Mutating a nanobody against an Lrp/AsnC family regulator

The target was an Lrp/AsnC family transcriptional regulator from the TACK group, possibly a single domain of it: MQNMKALALIRIKGQSSPQKGIQAILKVQGVEMAFPVFGRFDAVALLSAENLEKLKETVLKIRAVEGVKKTETLIQV

The starting binder was a 119-residue nanobody: QVQLQESGGGLVQAGGSLRLSCAASGSTISNMIMGWYRQAPGKLRELVAAILSDGITNYADSVKGRFTISRDNAKNTVYLQMNSLKAEDTAVYYCNAIEVLRRGFYMYWGQGTQVTVSS

The two are predicted to dock like this:
Amino acid sequence: MQNMKALALIRIKGQSSPQKGIQAILKVQGVEMAFPVFGRFDAVALLSAENLEKLKETVLKIRAVEGVKKTETLIQV
Amino acid sequence: QVQLQESGGGLVQAGGSLRLSCAASGSTISNMIMGWYRQAPGKLRELVAAILSDGITNYADSVKGRFTISRDNAKNTVYLQMNSLKAEDTAVYYCNAIEVLRRGFYMYWGQGTQVTVSS
Repeated sequence: MQNMKALALIRIKGQSSPQKGIQAILKVQGVEMAFPVFGRFDAVALLSAENLEKLKETVLKIRAVEGVKKTETLIQV
Repeated sequence: QVQLQESGGGLVQAGGSLRLSCAASGSTISNMIMGWYRQAPGKLRELVAAILSDGITNYADSVKGRFTISRDNAKNTVYLQMNSLKAEDTAVYYCNAIEVLRRGFYMYWGQGTQVTVSS
């Protein structure tokens, strides 16, 4: 049985170093990897969760990270 | 639409090195997030390394400083250089591709290549 996977697209306040935000996001339970990106978003995170409820909890924890302005979640098709 | 084929696995002594290759066919991987996962017997598959289309990389803590992921978009191929191998690195290694869509993503897997590290 495999965990659910999702991609979180994350906007971080432009005044902060994205590296600091990414390190904080990596500490959230359920985040496998996080990368800086450019464009409408500042980071992408690969999330792994046992089920949809745990996935939603992980997204909420990411949104609570200082400097995180917005998230959009892509579900594995 | 993407087929991934790993190669380069085998038996190696602790402290040794191996280079894994993942050849992709059916579509270019140039805009995809590529990665390597591994699975040891009785354990869940775990992410080892990932590389974005622009070359940005990320690694599991257990392999940082020892493993290097790279991509060659002209050859439609991704590599994993594994140095200073330990018995705990013994696993089947899987190549992975993530194709991001407007409202989701596809995840593609190879069939895996066995890496066995002996003392």

The site was a largely hydrophobic patch of target strands and neighboring loops. The binder's CDR2 lay over target Met33 to Pro36, while CDR3 met Lys5 to Leu7, Leu46 and the end of the chain, Leu74 to Val77. All structures and outcomes here were computed rather than measured, so real binding may differ. Numbering runs sequentially along each chain, not by an antibody scheme. Every mutation was in the binder, and "the template" means the best design up to that point.

Trial 1. In the Leu52Ala, Asn58Gly variant, predicted recognition of the target was intact. Ala52 still lay against target Phe35, which binder Ile33 now reached too. Gly58 lost the hydrogen bond to the target's Ala34 backbone and only grazed Phe35. Gains and losses may have canceled, and the template was kept.

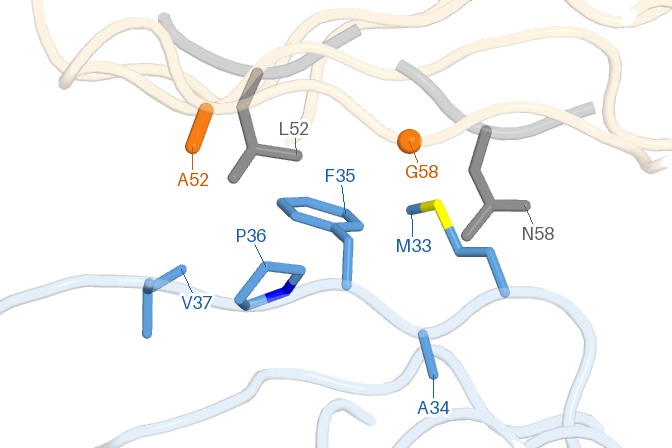
Leu52Ala and Asn58Gly by target Met33 to Val37, with old side chains in gray, new ones in orange and target residues in blue. Here and below, any dashes link polar atoms that lie close in one sampled model; the text goes by what most predictions agree on, which may be fewer bonds.

Trial 2. Tyr59Arg likely left complex formation unaffected. Neither side chain made a lasting contact with the target, which probably explains why a new charge was tolerated in this part of CDR2. It was not adopted.

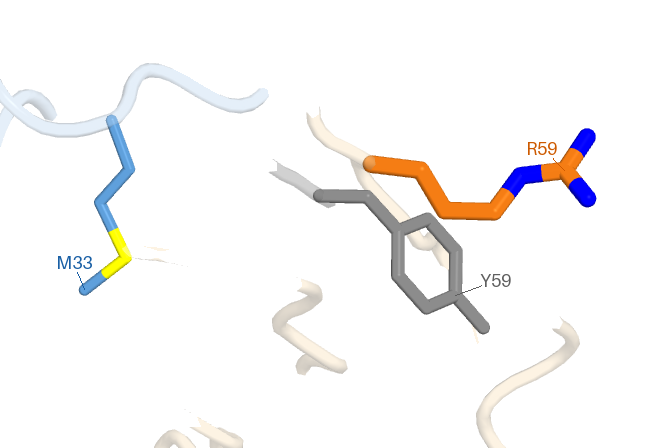
Tyr59Arg, shown with target Met33.

Trial 3. Applied together, Leu52Trp, Tyr59Leu and Met107Ser were predicted to be highly detrimental to binding. No reliable complex emerged, and all three were dropped. Tryptophan may have been too bulky where Leu52 had met target Phe35, while serine removed most of a side chain that had rested on target Lys5 and Leu46.

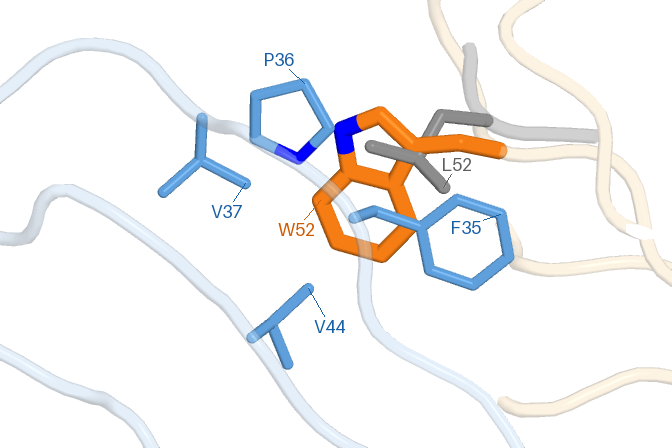
Leu52Trp beside target Phe35, Pro36, Val37 and Val44.

Trial 4. In the Ile56Leu, Asn58Gln variant, predicted recognition was better. Leu56 kept target Pro36 and added Phe35. Gln58 retained the Phe35 contact and the Ala34 backbone hydrogen bond, gained another to the Glu32 backbone, and reached Leu26 and Met33. Glutamine offers the same amide on a longer arm, which plausibly suited this strand, though either mutation could have driven the gain. This became the template.

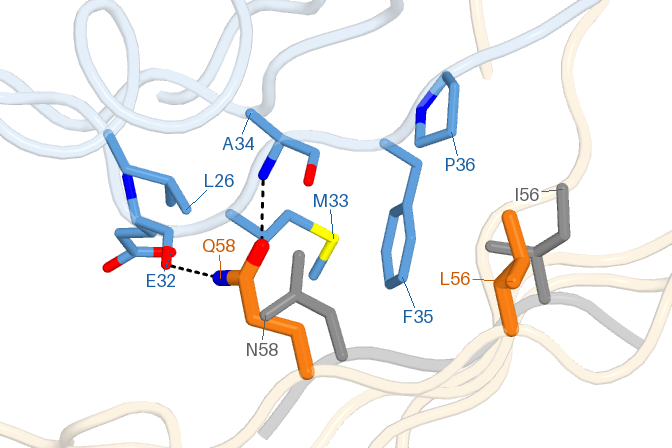
Ile56Leu and Asn58Gln with target Leu26 and Glu32 to Pro36.

Trial 5. Met107Ser on its own likely disfavored complex formation. Methionine had spanned target Lys5, Leu46 and Gln76, whereas serine reached only Gln76. Binder Gln58 also lost its bond to the Glu32 backbone. A short polar side chain apparently covered too little here, so Met107 stayed.

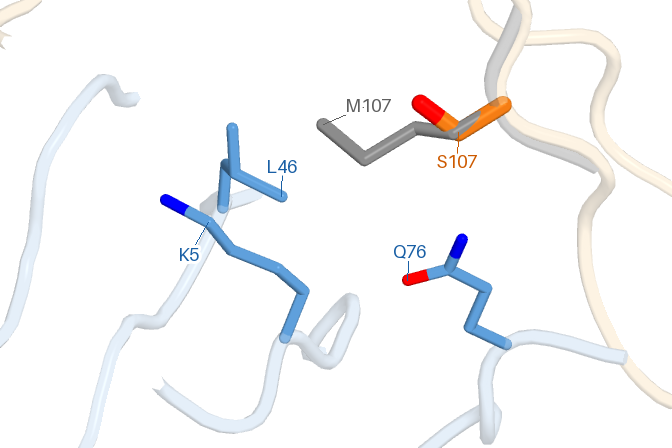
Met107Ser near target Lys5, Leu46 and Gln76.

Trial 6. Ile51Asp was predicted to be neutral for binding. Both residues merely brushed target Phe35, suggesting little role at the interface, although binder Val100 picked up target Leu7. The template did not change.

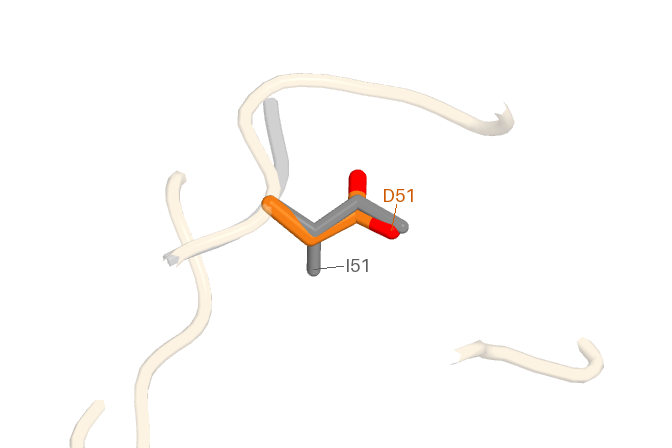
Ile51Asp, with no target residue near enough to be drawn.

Trial 7. In the Gly104Leu, Phe105Gln variant, modelled recognition was far poorer. The binder found no convincing placement, and the pair was discarded. Phe105 had nestled among target Lys5 to Leu7 and Leu74 to Gln76, with backbone hydrogen bonds to Ile75 and Val77. Polar glutamine probably replaced that ring badly, but leucine at the flexible, lightly contacting Gly104 could also have disturbed the loop.

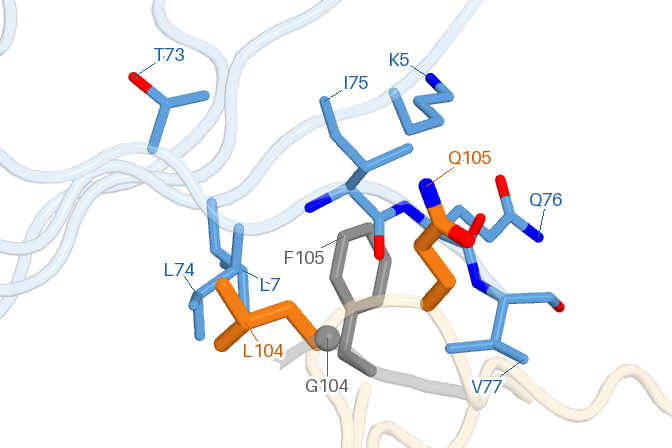
Gly104Leu and Phe105Gln laid onto the earlier design's pose, with target Lys5, Leu7 and Thr73 to Val77.

Trial 8. Leu52Ser likely favored complex formation. Serine still touched target Phe35, and binder Ile33, Ile98 and Val100 gained contacts with target Phe35, Met33 and Leu7 respectively, while Met107 let go of Leu46. A smaller residue seemed to let its neighbors settle onto the target, consistent with Ile33 reaching Phe35 in the Ala52 variant of trial 1. Ser52 joined the template.

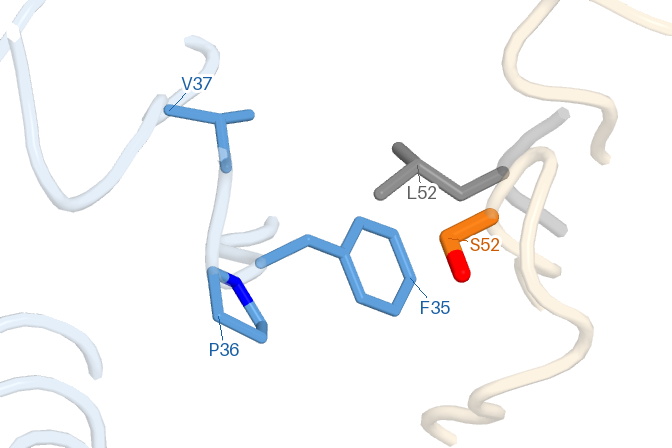
Leu52Ser next to target Phe35, Pro36 and Val37.

Trial 9. Applied to this binder, Ala50Val was predicted to be strongly detrimental. Alanine had fitted against target Met33 and Phe35, but valine kept only Phe35. Binder Asp54 and Leu56 shifted toward target Phe38, Gln58 left Leu26, and the hydrogen bond from binder Tyr37 to target Glu32 disappeared. Two extra methyl groups were apparently enough to displace the binder, so Ala50 was retained.

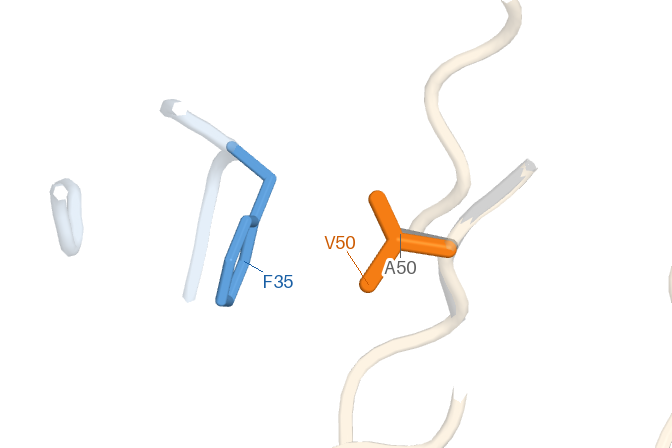
Ala50Val by target Phe35, with the old binder laid onto the new pose.

Trial 10. In the Arg103Leu variant, predicted recognition was essentially unchanged. Arginine had skimmed target Leu74, and leucine skimmed Leu74 and Ile75. The position was probably too peripheral for hydrophobicity to pay, and the template kept Arg103.

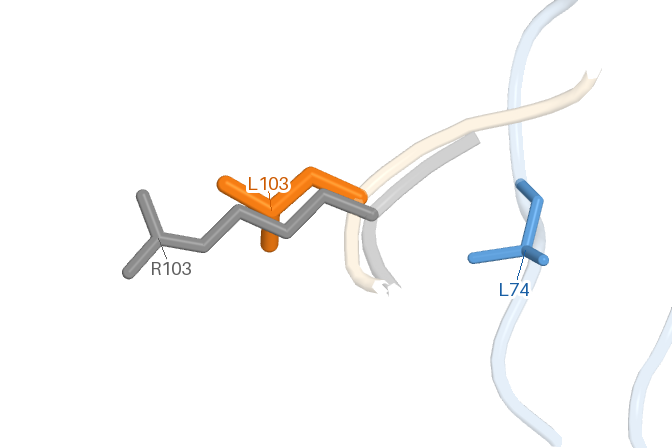
Arg103Leu alongside target Leu74.

Trial 11. Phe105His likely disfavored complex formation, and by a wide margin. Histidine held on to target Ala6, Leu7, Gln76 and the Val77 backbone bond, but lost Lys5, Leu74 and Ile75, including the Ile75 backbone bond. Its smaller, more polar ring seemed a poor match for this hydrophobic spot. Phe105 stayed, its importance now shown by a single mutation.

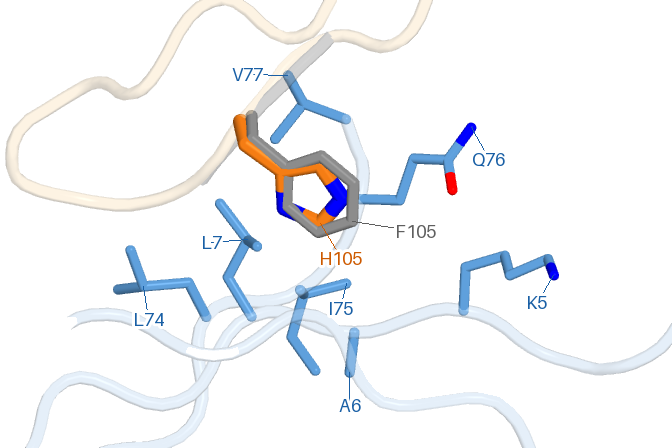
Phe105His among target Lys5 to Leu7 and Leu74 to Val77.

Trial 12. Ala50Arg, Gly104Trp and Tyr106Asp together were predicted to be severely detrimental to binding. The model gave no dependable complex, and none was kept. Arginine put a long, charged side chain against target Met33 and Phe35, where even valine had fared badly. Bulk at 104, or an acid replacing the tyrosine on target Val77, may have added to the damage.

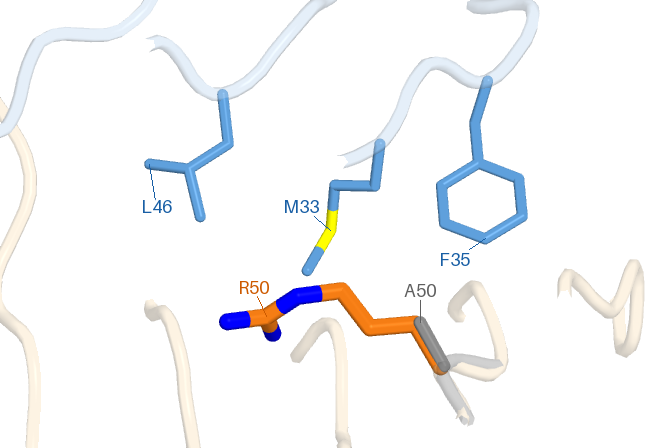
Ala50Arg laid onto the earlier design's pose, with target Met33, Phe35 and Leu46.

Trial 13. In the Val100Asp variant, predicted recognition was poorer. Valine had rested on target Leu7, while aspartate lost that contact and only glanced off Leu74. A carboxylate is costly to bury among leucines, and a new contact between binder Phe105 and target Leu46 evidently did not compensate. The mutation was rejected.

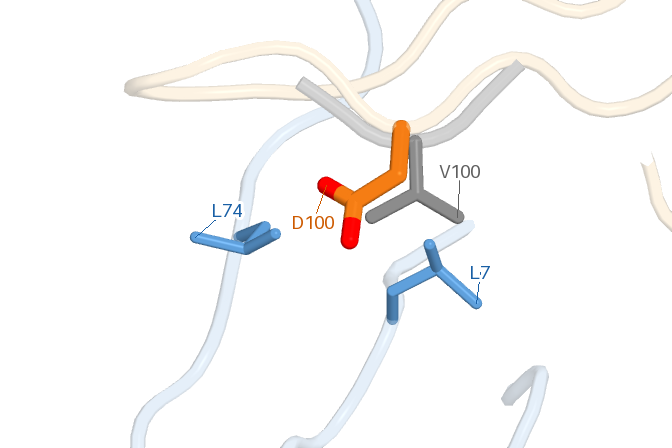
Val100Asp near target Leu7 and Leu74.

Trial 14. Ala50Phe, Leu56Asn and Phe105Tyr likely disfavored complex formation heavily. Locally, little looked amiss: Phe50 added target Leu46, Asn56 kept Phe35 and Pro36, and Tyr105 hydrogen-bonded to the Lys5 backbone. However, binder Leu47 lost target Met33, and Ile98 lost both Met33 and Leu46. Phe50 may have crowded out these neighbors, though it was not tested alone. The template stood.

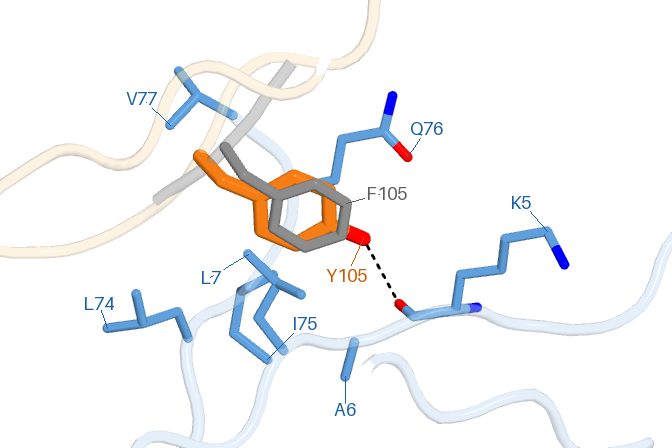
Phe105Tyr with target Lys5 to Leu7 and Leu74 to Val77.

Trial 15. Applied as a set, Ile33Arg, Ser52Ala and Tyr106Asn were predicted to be very harmful to binding. No trustworthy pose was found, and the set was dropped. The old residues had contacted target Phe35 (Ile33 and Ser52) and Val77 (Tyr106). Since Ala52 had been tolerated earlier, the charge beside Phe35 or the loss of the tyrosine was the likelier cause.

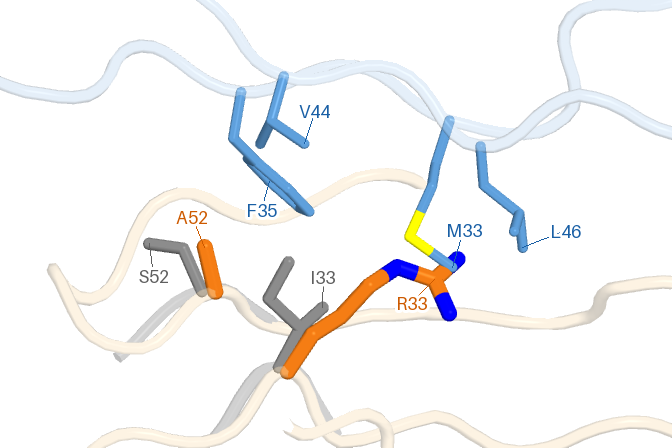
Ile33Arg and Ser52Ala laid onto the earlier design's pose, with target Met33, Phe35, Val44 and Leu46.

Trial 16. In the Gly104Ala, Phe105Val, Tyr106Lys variant, modelled recognition was poorer. Ala104 and Lys106 both lay against target Val77. Val105 preserved the backbone bonds to Ile75 and Val77, but no longer covered Lys5, Ala6 or Ile75. Valine may have been hydrophobic enough to hold the loop in place yet too small to fill the site. Nothing was carried forward.

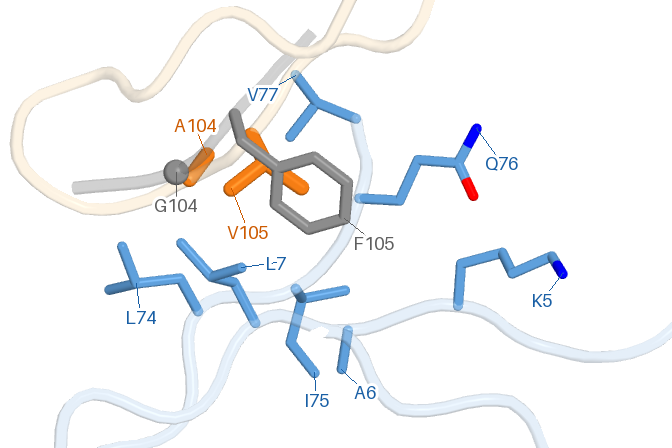
Gly104Ala and Phe105Val by target Lys5 to Leu7 and Leu74 to Val77.

Trial 17. Ile98Leu, Val100Ile and Tyr106Arg together likely favored complex formation. Leu98 kept target Leu46 and traded Met33 for Leu7, Ile100 extended from Leu7 to Val44, and Arg106 remained on Val77. Elsewhere, binder Leu44 gained target Met1 and Ala50 lost Met33. Fuller hydrophobic coverage around Leu7 was a plausible explanation, though no one mutation could be credited. All three entered the template.

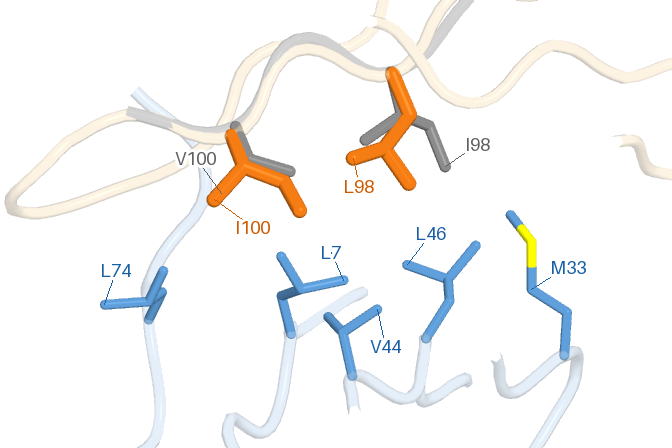
Ile98Leu and Val100Ile with target Leu7, Met33, Val44, Leu46 and Leu74.

Trial 18. Ile100Val, Leu101Ile and Gly104Leu were predicted to be detrimental to binding. Val100 gave up target Val44 and scarcely reached Leu7, and Ile101 lost its predecessor's faint contacts with Leu74 and Val77. Leu104 did settle on Ile75 and Val77, but this apparently failed to offset the looser fit. The template was retained.

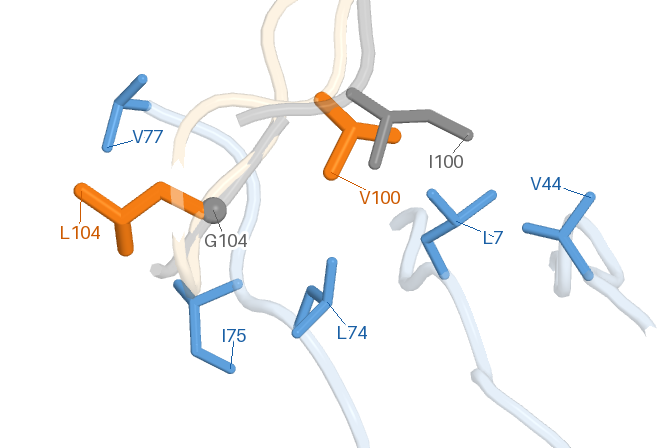
Ile100Val and Gly104Leu near target Leu7, Val44, Leu74, Ile75 and Val77.

Trial 19. In the Ser52Leu, Leu98Ile variant, predicted recognition was much poorer. Both mutations restored starting residues. Leu52 still met target Phe35, but binder Ile33 lost target Met33 and Phe35, and Ile98 swapped Leu7 back for Met33. This fitted the idea that bulk at 52 held Ile33 away, although both changes may have contributed. Neither was kept.

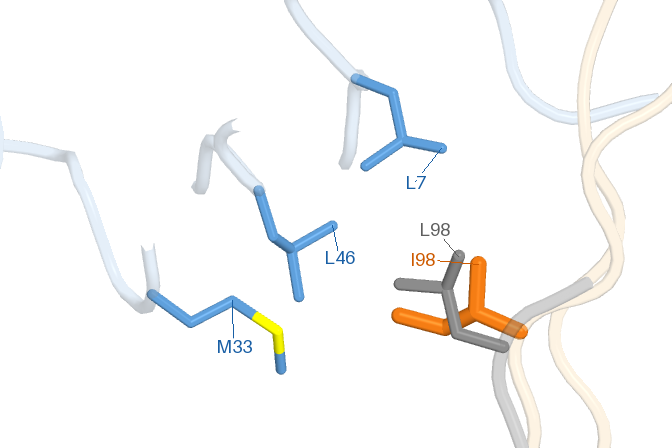
Leu98Ile beside target Leu7, Met33 and Leu46.

The best design overall came from trial 17 and carried Leu52Ser, Ile56Leu, Asn58Gln, Ile98Leu, Val100Ile and Tyr106Arg. It was predicted to bind far better than the starting nanobody, with a confidently modelled interface: QVQLQESGGGLVQAGGSLRLSCAASGSTISNMIMGWYRQAPGKLRELVAAISSDGLTQYADSVKGRFTISRDNAKNTVYLQMNSLKAEDTAVYYCNALEILRRGFRMYWGQGTQVTVSS

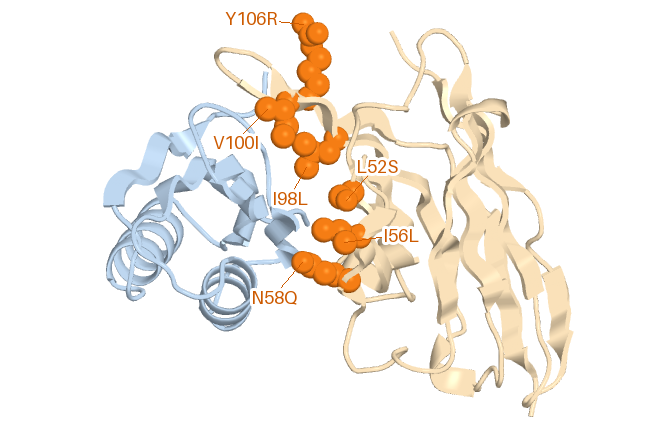
The final complex, with the target in pale blue, the binder in pale orange and side chains differing from the start as orange spheres.

Taken together, the predictions favored a close hydrophobic fit over two areas of the target. Around target Met33 and Phe35, they preferred small residues at binder positions 50 and 52, alanine and serine, apparently leaving room for binder Ile33. Leu56 over target Phe35 and Pro36, and Gln58 bonding to the Ala34 backbone, were favored as a pair. Around target Leu7, they preferred Phe105, with its backbone bonded to Ile75 and Val77, aliphatic Leu98 and Ile100 reaching Leu46 and Val44, and a long Met107 against Lys5.

The changes to avoid, on these predictions, were anything larger than alanine at 50, bulk at 52, an acid at 100, serine at 107 and a smaller or more polar residue at 105. Replacing Gly104 or putting arginine at 33 appeared only in unsuccessful combinations, so those warnings were less certain. Positions 51, 59 and 103 tolerated the single substitutions tried but offered no predicted gain.